# Mutating a minibinder against a bacterial histidine phosphotransferase

Target, a bacterial histidine phosphotransferase or one domain of it: MADLDWNKEFALEQADDDAALLGELLDIFKDSMISDLAAMKTGMDAGNAAQACEAAHSVKGAALSLGIVGISDVALAIEKDCRAGSLEICKKKYPLLLELQEELKKL

Starting minibinder: EAEDDDDEKERLAIMLKEAAIFYFKFFYYISYYDDDGDDDDDDEDKEELFRYALPALKRKIRELRRLLDQ

This is the structural model for those sequences.
């Protein structure tokens, strides 16, 4: 089972202890992650490391804003590898990102 | 009319999504600059973003959500 490793205390603090605001940001992250993972898949299938890197960076930014360390750590690893021109980590970790996405939907 | 209400809710939802994506891009911007490490000129811009723009963005997101919940 993939672990979000969610720092909820950080997430609430960033949202001014406003659970409704946090919930809205989480819902929008769920939607943006769908788009980013589709773009990442397209880049990976096309051998386009730059496209996968941009998608990974976008996922990382959203996960960081919400304190979801399990997603931001994976996205960072993919981004670093793609920035070096490699898709090896992206191909290896993409199934884990899909599992983490399923855990995110439960929030 | 009911169709006008649906159009209003759709527009509010788009505005809310845009505001939240803008909020995420703020953290994307910060994450990008942390990799550089050396450029002190951008610290004042980051402080202004934290102090003034981010709270305004949070207030806008709250307002949009409130309107949608009606």
């Amino acid at each position: 089972m993939a672990d979000l490793d969610w720092n909820k205390e950080f997430a609430l603090e960033q949202a001014d202890d406003d659970a409704a605001l946090l919930g809205e940001l989480l819902d929008i992250f769920k939607d943006s992650m769908i788009s980013d993972l589709a773009a990442m898949k397209t880049g990976m299938d096309a051998g386009n490391a730059a496209q996968a890197c941009e998608a990974a960076h976008s996922v990382k930014g959203a996960a960081l804003s919400l304190g979801i360390v399990g997603i931001s750590d994976v996205a960072l690893a993919i981004e670093k590898d793609c920035r070096a021109g490699s898709l090896e980590i992206c191909k290896k970790k993409y199934p884990l990102l899909l599992e983490l996405q399923e855990e995110l939907k439960k929030l | 009319e009911a169709e006008d209400d649906d159009d209003e809710k759709e527009r509010l939802a788009i505005m809310l999504k845009e505001a939240a994506i803008f909020y995420f891009k703020f953290f994307y911007y910060i994450s990008y600059y942390d990799d550089d490490g050396d450029d002190d000129d951008d610290d004042e811009d980051k402080e202004e973003l934290f102090r003034y723009a981010l709270p305004a963005l949070k207030r806008k997101i709250r307002e949009l959500r409130r309107l949608l919940d009606q």

All structures and effects described here are computed by structure prediction, and none is measured.

## Candidate 1: F26->V

F26, in the binder's first helix, makes no stable contact with the target. Changing it to valine is predicted to be beneficial, and this candidate becomes the parent, the design on which further mutations are made. V26 does not engage the target either, so the contacts leave the gain unexplained.

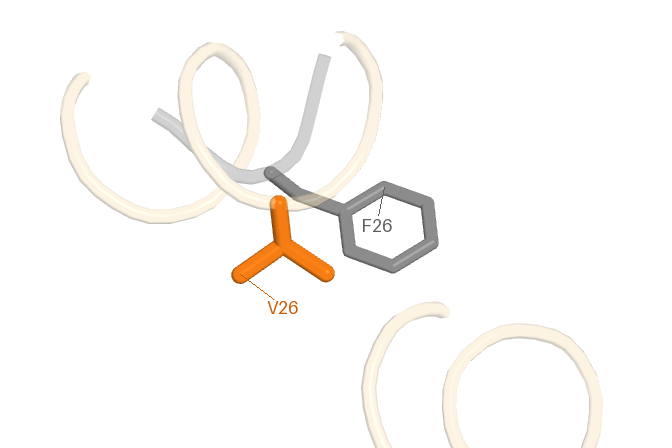
The F26->V site, with no target residue near enough to draw; close-ups show the old side chain in gray, the new in orange and target residues in blue. Only one of the repeated predictions is pictured each time, with dashes for its possible hydrogen bonds; some don't hold up in repeat predictions, and the text doesn't count them.

## Candidate 2: F24->E

Binder F24, also in the first helix, rests against target L25, F29, A62, S65 and L66. Glutamate here is computed to be highly unfavorable, and the parent is kept. No reliable binding pose emerges, probably because a carboxylate is costly to bury in this largely nonpolar patch.

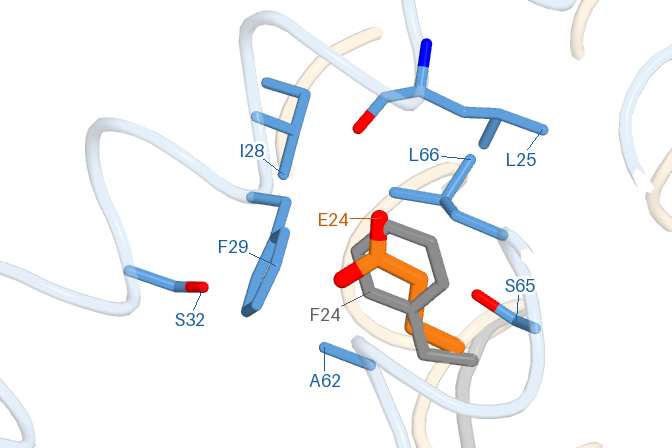
F24->E beside target L25, F29, A62, S65 and L66.

## Candidate 3: R62->S

From the binder's second helix, R62 forms salt bridges with target loop residues D16 and D18. The serine candidate is far inferior by the score and is dropped. It cannot be placed on the target with confidence. Serine is short and uncharged, so loss of the salt bridges is the likely cause.

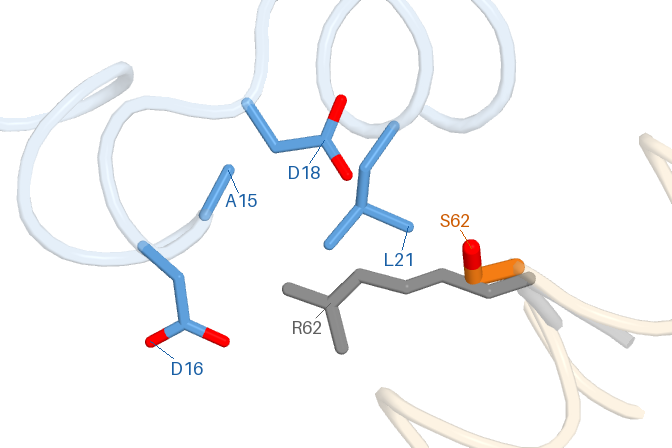
R62->S with target A15, D16, D18 and L21.

## Candidate 4: A20->E

The methyl group of A20, in the binder's first helix, lies against target I28. Mutation to glutamate is predicted to be strongly deleterious, leaving the parent in place. The pose becomes uncertain. A longer, acidic side chain plausibly fits poorly between nonpolar I28 and the target's own acidic E24.

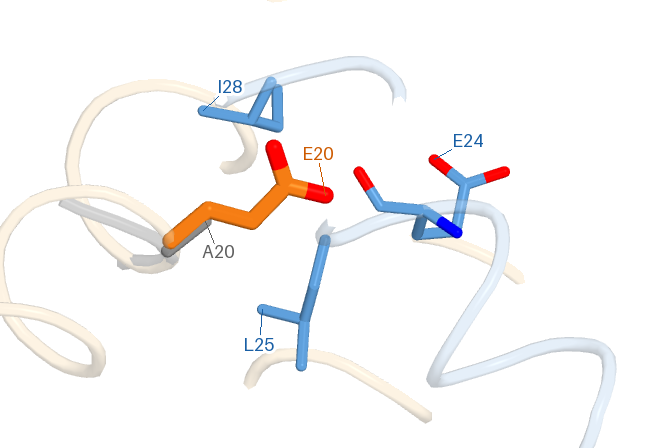
A20->E near target E24, L25 and I28.

## Candidate 5: A20->E/Y32->N/K58->H

Binder A20 touches target I28, and binder loop residue Y32 touches target L64. K58, in the binder's second helix, hydrogen-bonds to the backbone of target Q14, forms a salt bridge with D16 and lies against L21. The triple mutant is inferior by the score and is not kept.

The binder shifts, and its F24 loses target S65 and L66. Binder E20 sits close to the like charge of target E24, N32 hydrogen-bonds to target S65 and the G61 backbone, and H58 hydrogen-bonds to target D16 and D18. Repulsion and the lost salt bridge may both contribute. The penalty is smaller than for A20->E alone, but neither added mutation can be singled out as the reason.

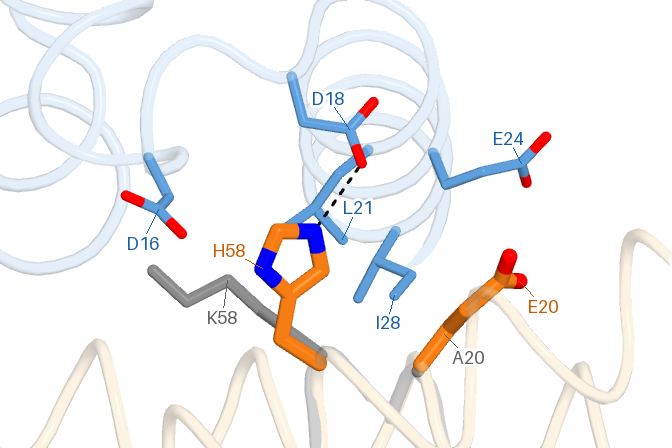
K58->H and A20->E with target D16, D18, L21, E24 and I28.

## Candidate 6: K58->H

Here only binder K58 changes, the residue that contacts target Q14, D16 and L21. The effect is computed to be very unfavorable, and the parent stands. No dependable pose is found. Histidine is shorter than lysine and mostly uncharged at neutral pH, which probably makes it a poor partner for D16.

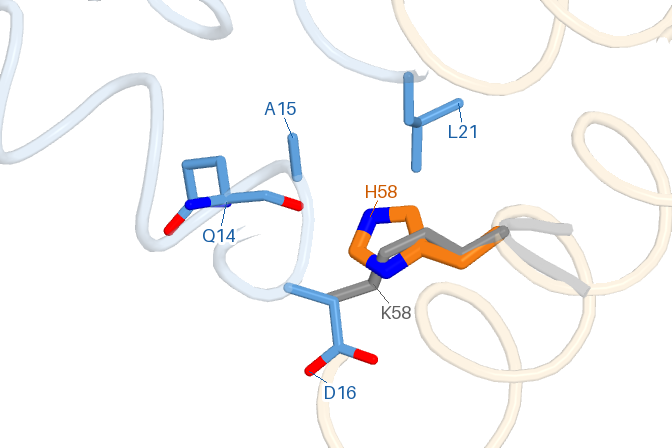
K58->H with target Q14, A15, D16 and L21.

## Candidate 7: F24->Y

Tyrosine adds a hydroxyl to binder F24, whose ring contacts target L25, F29, A62, S65 and L66. This candidate is superior by the score and becomes the parent, carrying V26 and Y24.

Y24 still lies against target L25 and A62, and now hydrogen-bonds to the backbone at L25 and F29. Unlike glutamate, tyrosine appears to preserve the nonpolar fit while offering a polar group that the target can satisfy.

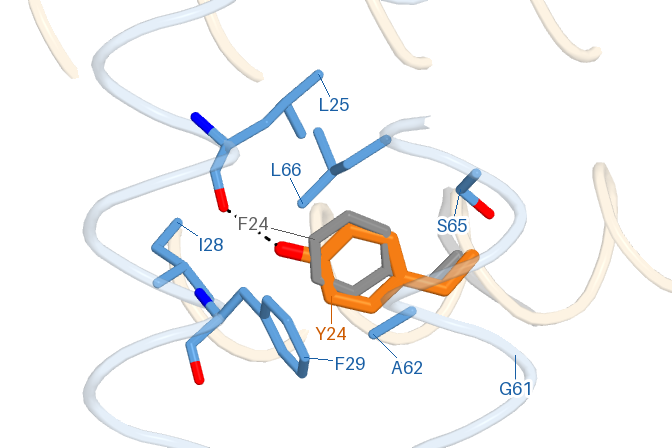
F24->Y among target L25, I28, F29, A62, S65 and L66.

## Candidate 8: K58->H

With Y24 present, binder K58 still engages the target's Q14 backbone, D16 and L21. Histidine is again predicted to be strongly deleterious and is discarded. The pose is once more unresolved, suggesting that the new hydrogen bonds of Y24 cannot make up for the lysine.

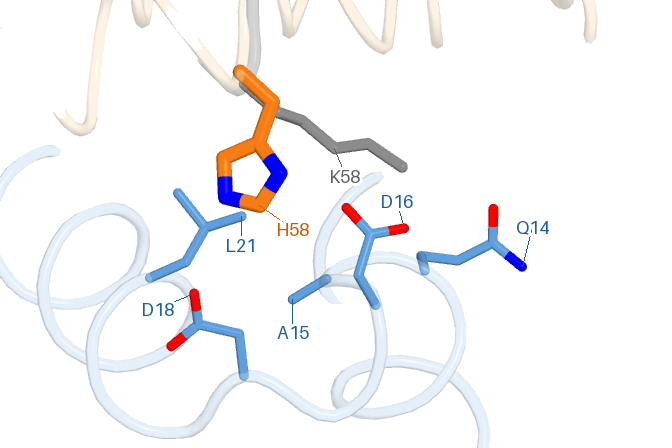
K58->H near target Q14, D16, D18 and L21.

## Candidate 9: F27->L

F27, in the binder's first helix, spans target F10, Q14 and S65. By the score, leucine is far inferior, so the parent is retained.

L27 keeps only Q14. The binder moves, separating its L16, K17 and A20 from target E24, D31 and I28, respectively. Leucine is hydrophobic too, but it seems to lack the breadth that lets the ring hold this pose.

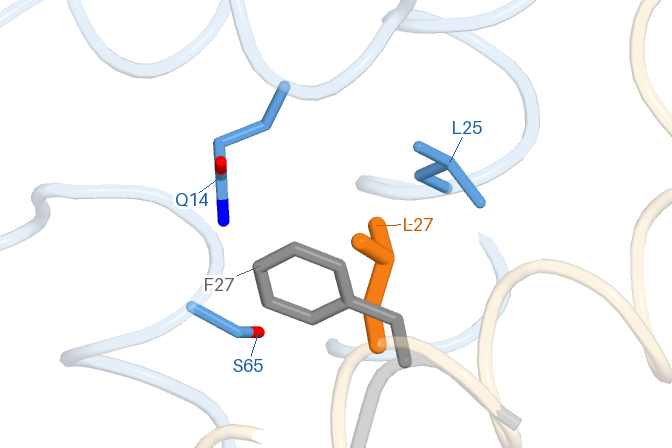
F27->L with target Q14, L25 and S65.

## Candidate 10: E1->N/Y28->S/D35->F

The binder's terminal E1 has no stable target contact. Its Y28, in the first helix, lies over target H57, K60, G61 and L64 and hydrogen-bonds to K60, while its loop residue D35 only grazes target R83. The combination is computed to be highly favorable, and all three mutations pass into the new parent.

N1 remains free of the target, and S28 scarcely reaches the tyrosine's former partners. F35 settles against target L76 and K80, and binder Y24 and F27 gain target F29 and L64, respectively. New nonpolar contact at position 35 may help, as may reduced bulk at 28, but their contributions cannot be separated.

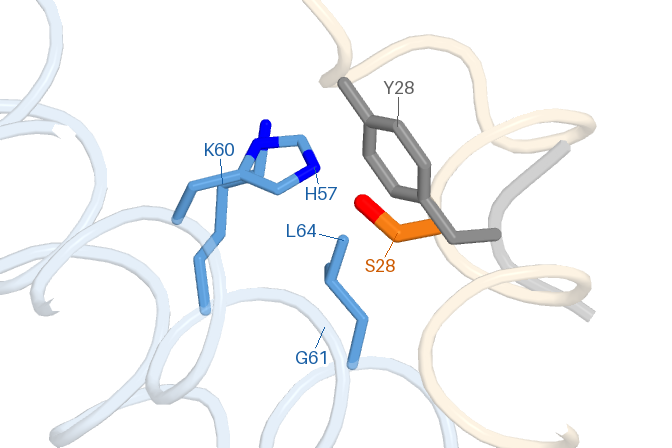
Y28->S opposite target H57, K60, G61 and L64.

## Candidate 11: L16->V/F27->I/F35->L

In the binder's first helix, L16 touches target E24 and I28, and F27 touches F10, Q14, L64 and S65. Binder F35 touches target L76 and K80. Shrinking all three is predicted to be severely deleterious, and the parent is unchanged.

In a shifted pose, V16 has no lasting contact, I27 reaches only S65, and L35 touches L76 and E79. The smaller side chains probably fill the interface less well, though no single one can be blamed.

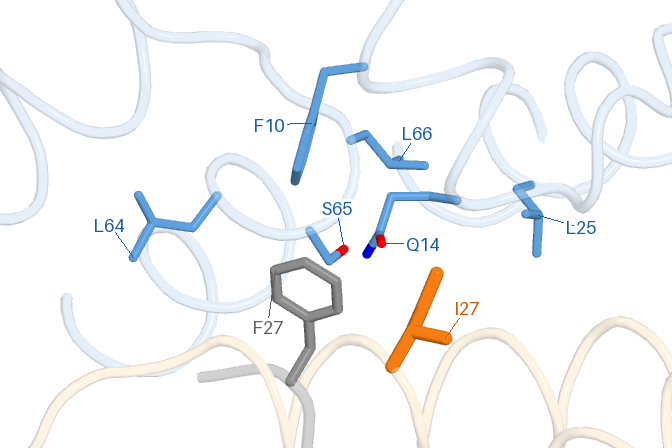
F27->I with target F10, Q14, L64 and S65.

## Candidate 12: S31->A

Binder loop residue S31 only brushes target L64. The alanine candidate is far inferior by the score and is set aside. It yields no trustworthy pose, which so marginal a contact does not explain. Serine may help to shape the binder's loop.

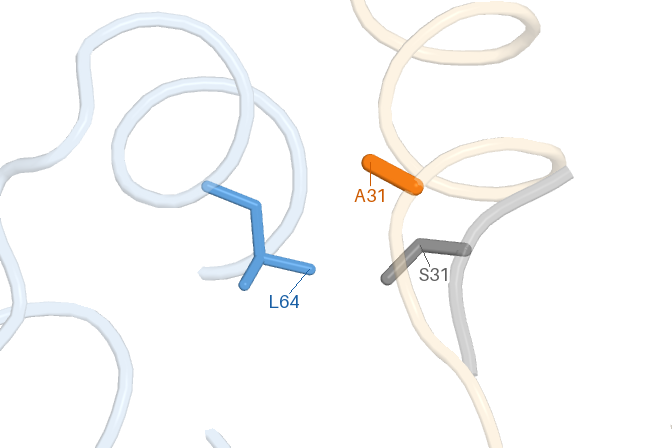
S31->A next to target L64.

## Candidate 13: F27->L

In the present parent, binder F27 contacts target L64 as well as F10, Q14 and S65. Leucine is computed to be very unfavorable here too, and F27 stays. L27 again retains only Q14, and the displaced binder loses its L16 contacts and the salt bridge from K17 to target D31. The repetition supports a role for the ring in positioning the helix.

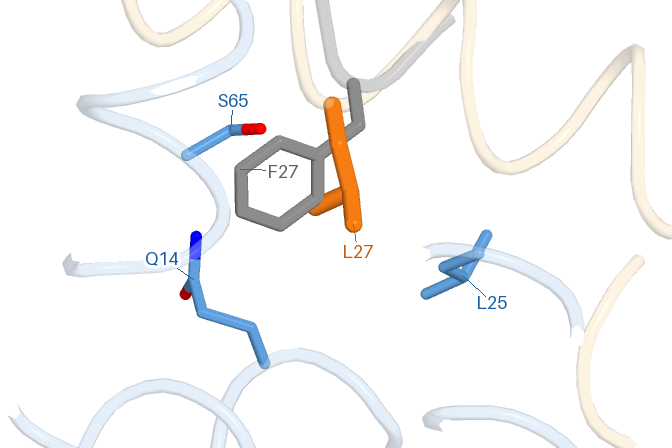
F27->L beside target Q14, L25 and S65.

## Candidate 14: I30->R/S31->A/K58->H

I30, at the end of the binder's first helix, has no stable target contact. Binder S31 grazes target L64, and binder K58 engages Q14, D16 and L21. Together the mutations are predicted to be strongly deleterious, and none is kept.

The pose changes, with R30 just reaching target Q14, A31 touching S65, and H58 hydrogen-bonding to D16 and D18 without a salt bridge. S31->A and K58->H each carry a large penalty alone, so the result says little about R30.

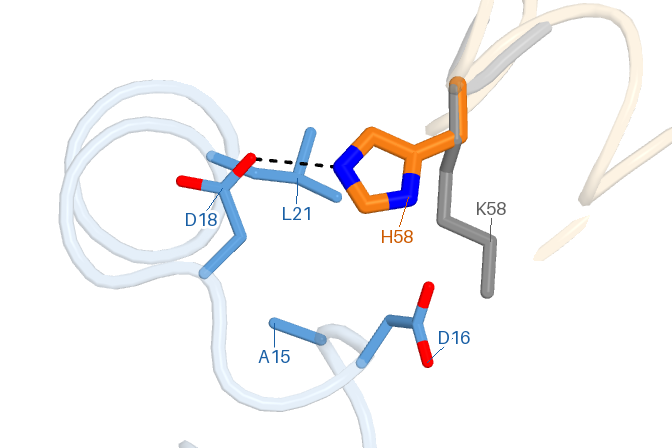
K58->H with target A15, D16, D18 and L21.

## Candidate 15: A20->E

Binder A20 still rests on target I28 in this parent. Glutamate leaves the candidate far inferior by the score, and alanine is retained. The binder is displaced, with E20 against target E24 and the contacts of binder L16 and the K17 salt bridge gone. Extra bulk and like-charge repulsion are both plausible causes.

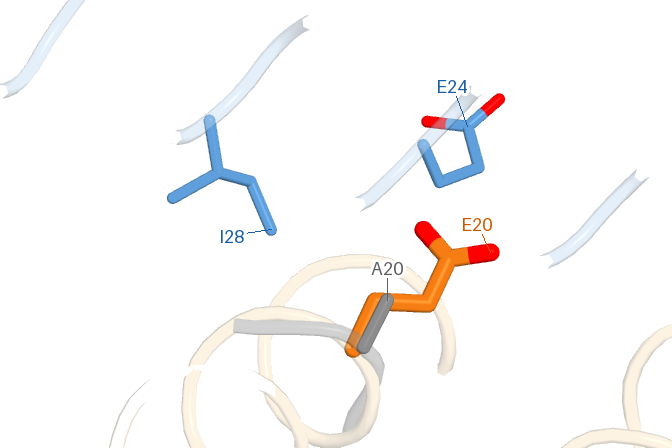
A20->E with target E24 and I28.

## Candidate 16: Y32->N

Binder loop residue Y32 has no stable target contact in the current parent. Asparagine is predicted to be neutral, and the parent is not replaced. N32 makes no lasting contact either, consistent with a position that now contributes little to the interface.

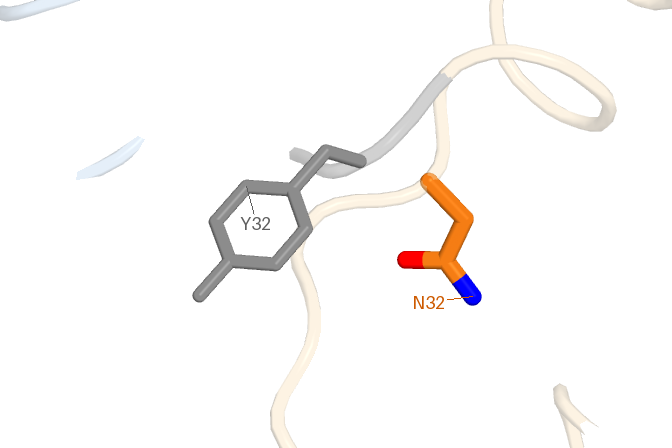
The Y32->N site, with no target residue near enough to draw.

## Candidate 17: R62->Q

Binder R62 pairs with target D16 and D18. Its replacement by glutamine is computed to be highly unfavorable, so arginine remains. No convincing pose results. Glutamine is longer than serine and can donate hydrogen bonds, yet fares similarly, pointing to positive charge as the likely requirement.

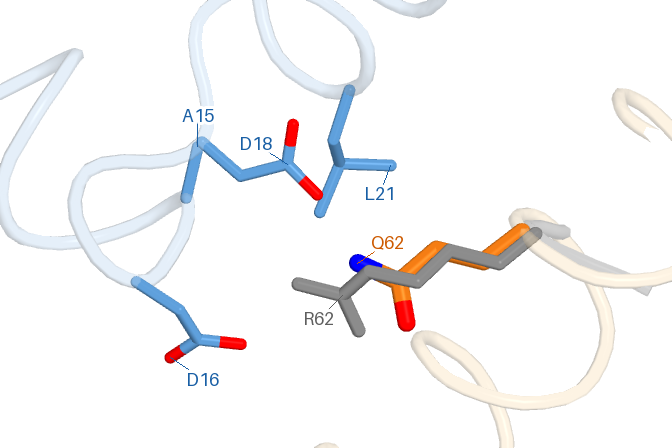
R62->Q near target A15, D16, D18 and L21.

## Candidate 18: F27->N/Y33->D/D36->I

Binder F27 covers target F10, Q14, L64 and S65. In the binder's loop, Y33 lies against target L64 and D36 skims target R83. This candidate is far inferior by the score and is not carried forward.

N27 touches only S65, to which it hydrogen-bonds, while D33 and I36 make no stable contact. Losing two aromatic rings probably outweighs the new bond, although the mutations are not tested separately.

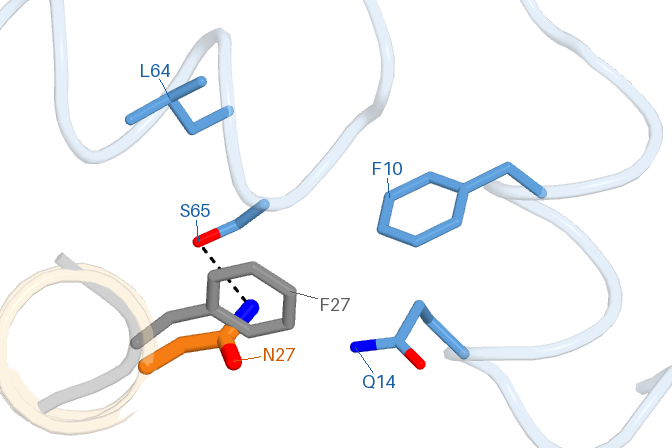
F27->N with target F10, Q14, L64 and S65.

## Candidate 19: Y24->F

Binder Y24 lies against target L25, F29 and A62 and hydrogen-bonds to the backbone at L25 and F29. Removing its hydroxyl is predicted to be deleterious, and tyrosine is kept.

F24 holds the same three neighbors and adds S65 and L66, but cannot form those hydrogen bonds. Elsewhere, binder S28 gains bonds to target H57 and binder L16 loses target I28. Together with candidate 7, this suggests that the hydroxyl is worth more than the extra packing.

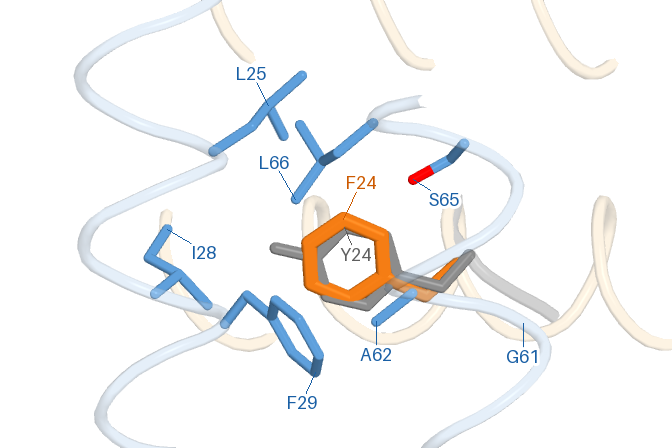
Y24->F among target L25, F29, A62, S65 and L66.

## What the target wants from a binder

The best design is candidate 10, which carries E1->N/F24->Y/F26->V/Y28->S/D35->F. It is far superior to the start by the score, and its interface is predicted with confidence.

Final sequence: NAEDDDDEKERLAIMLKEAAIFYYKVFSYISYYDFDGDDDDDDEDKEELFRYALPALKRKIRELRRLLDQ

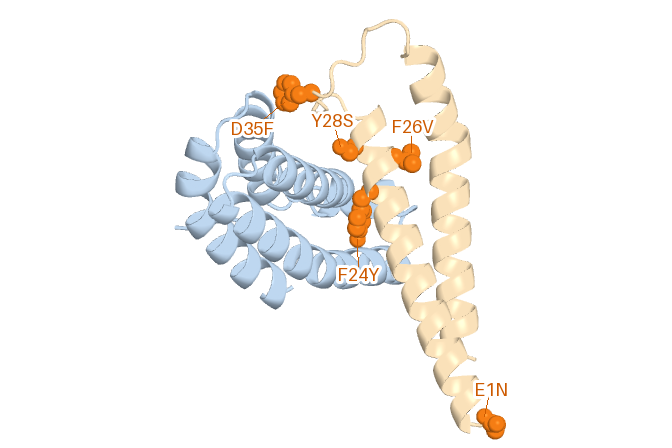
The final complex, with the target in pale blue, the binder in pale orange and side chains that differ from the start as orange spheres.

The predictions favor an aromatic center on the binder's first helix. Position 24 does best with tyrosine, which packs against target L25, F29 and A62 and bonds to the backbone. Position 27 favors phenylalanine across target F10, Q14, L64 and S65, and position 20 favors small, nonpolar alanine against target I28. Binder L16, Y23, Y33 and I61 extend the packing. F35, on target L76 and K80, and the small S28 are supported only as part of a joint change.

The predictions also favor long, positively charged side chains on the second helix, with K58 and R62 facing target D16 and D18. Binder K17 and R65 add salt bridges to target D31 and E24, though neither is tested by mutation.

The changes to avoid, by these predictions, are glutamate at binder position 20 or 24, a smaller side chain at 27, loss of positive charge at 58 or 62, and alanine in place of S31.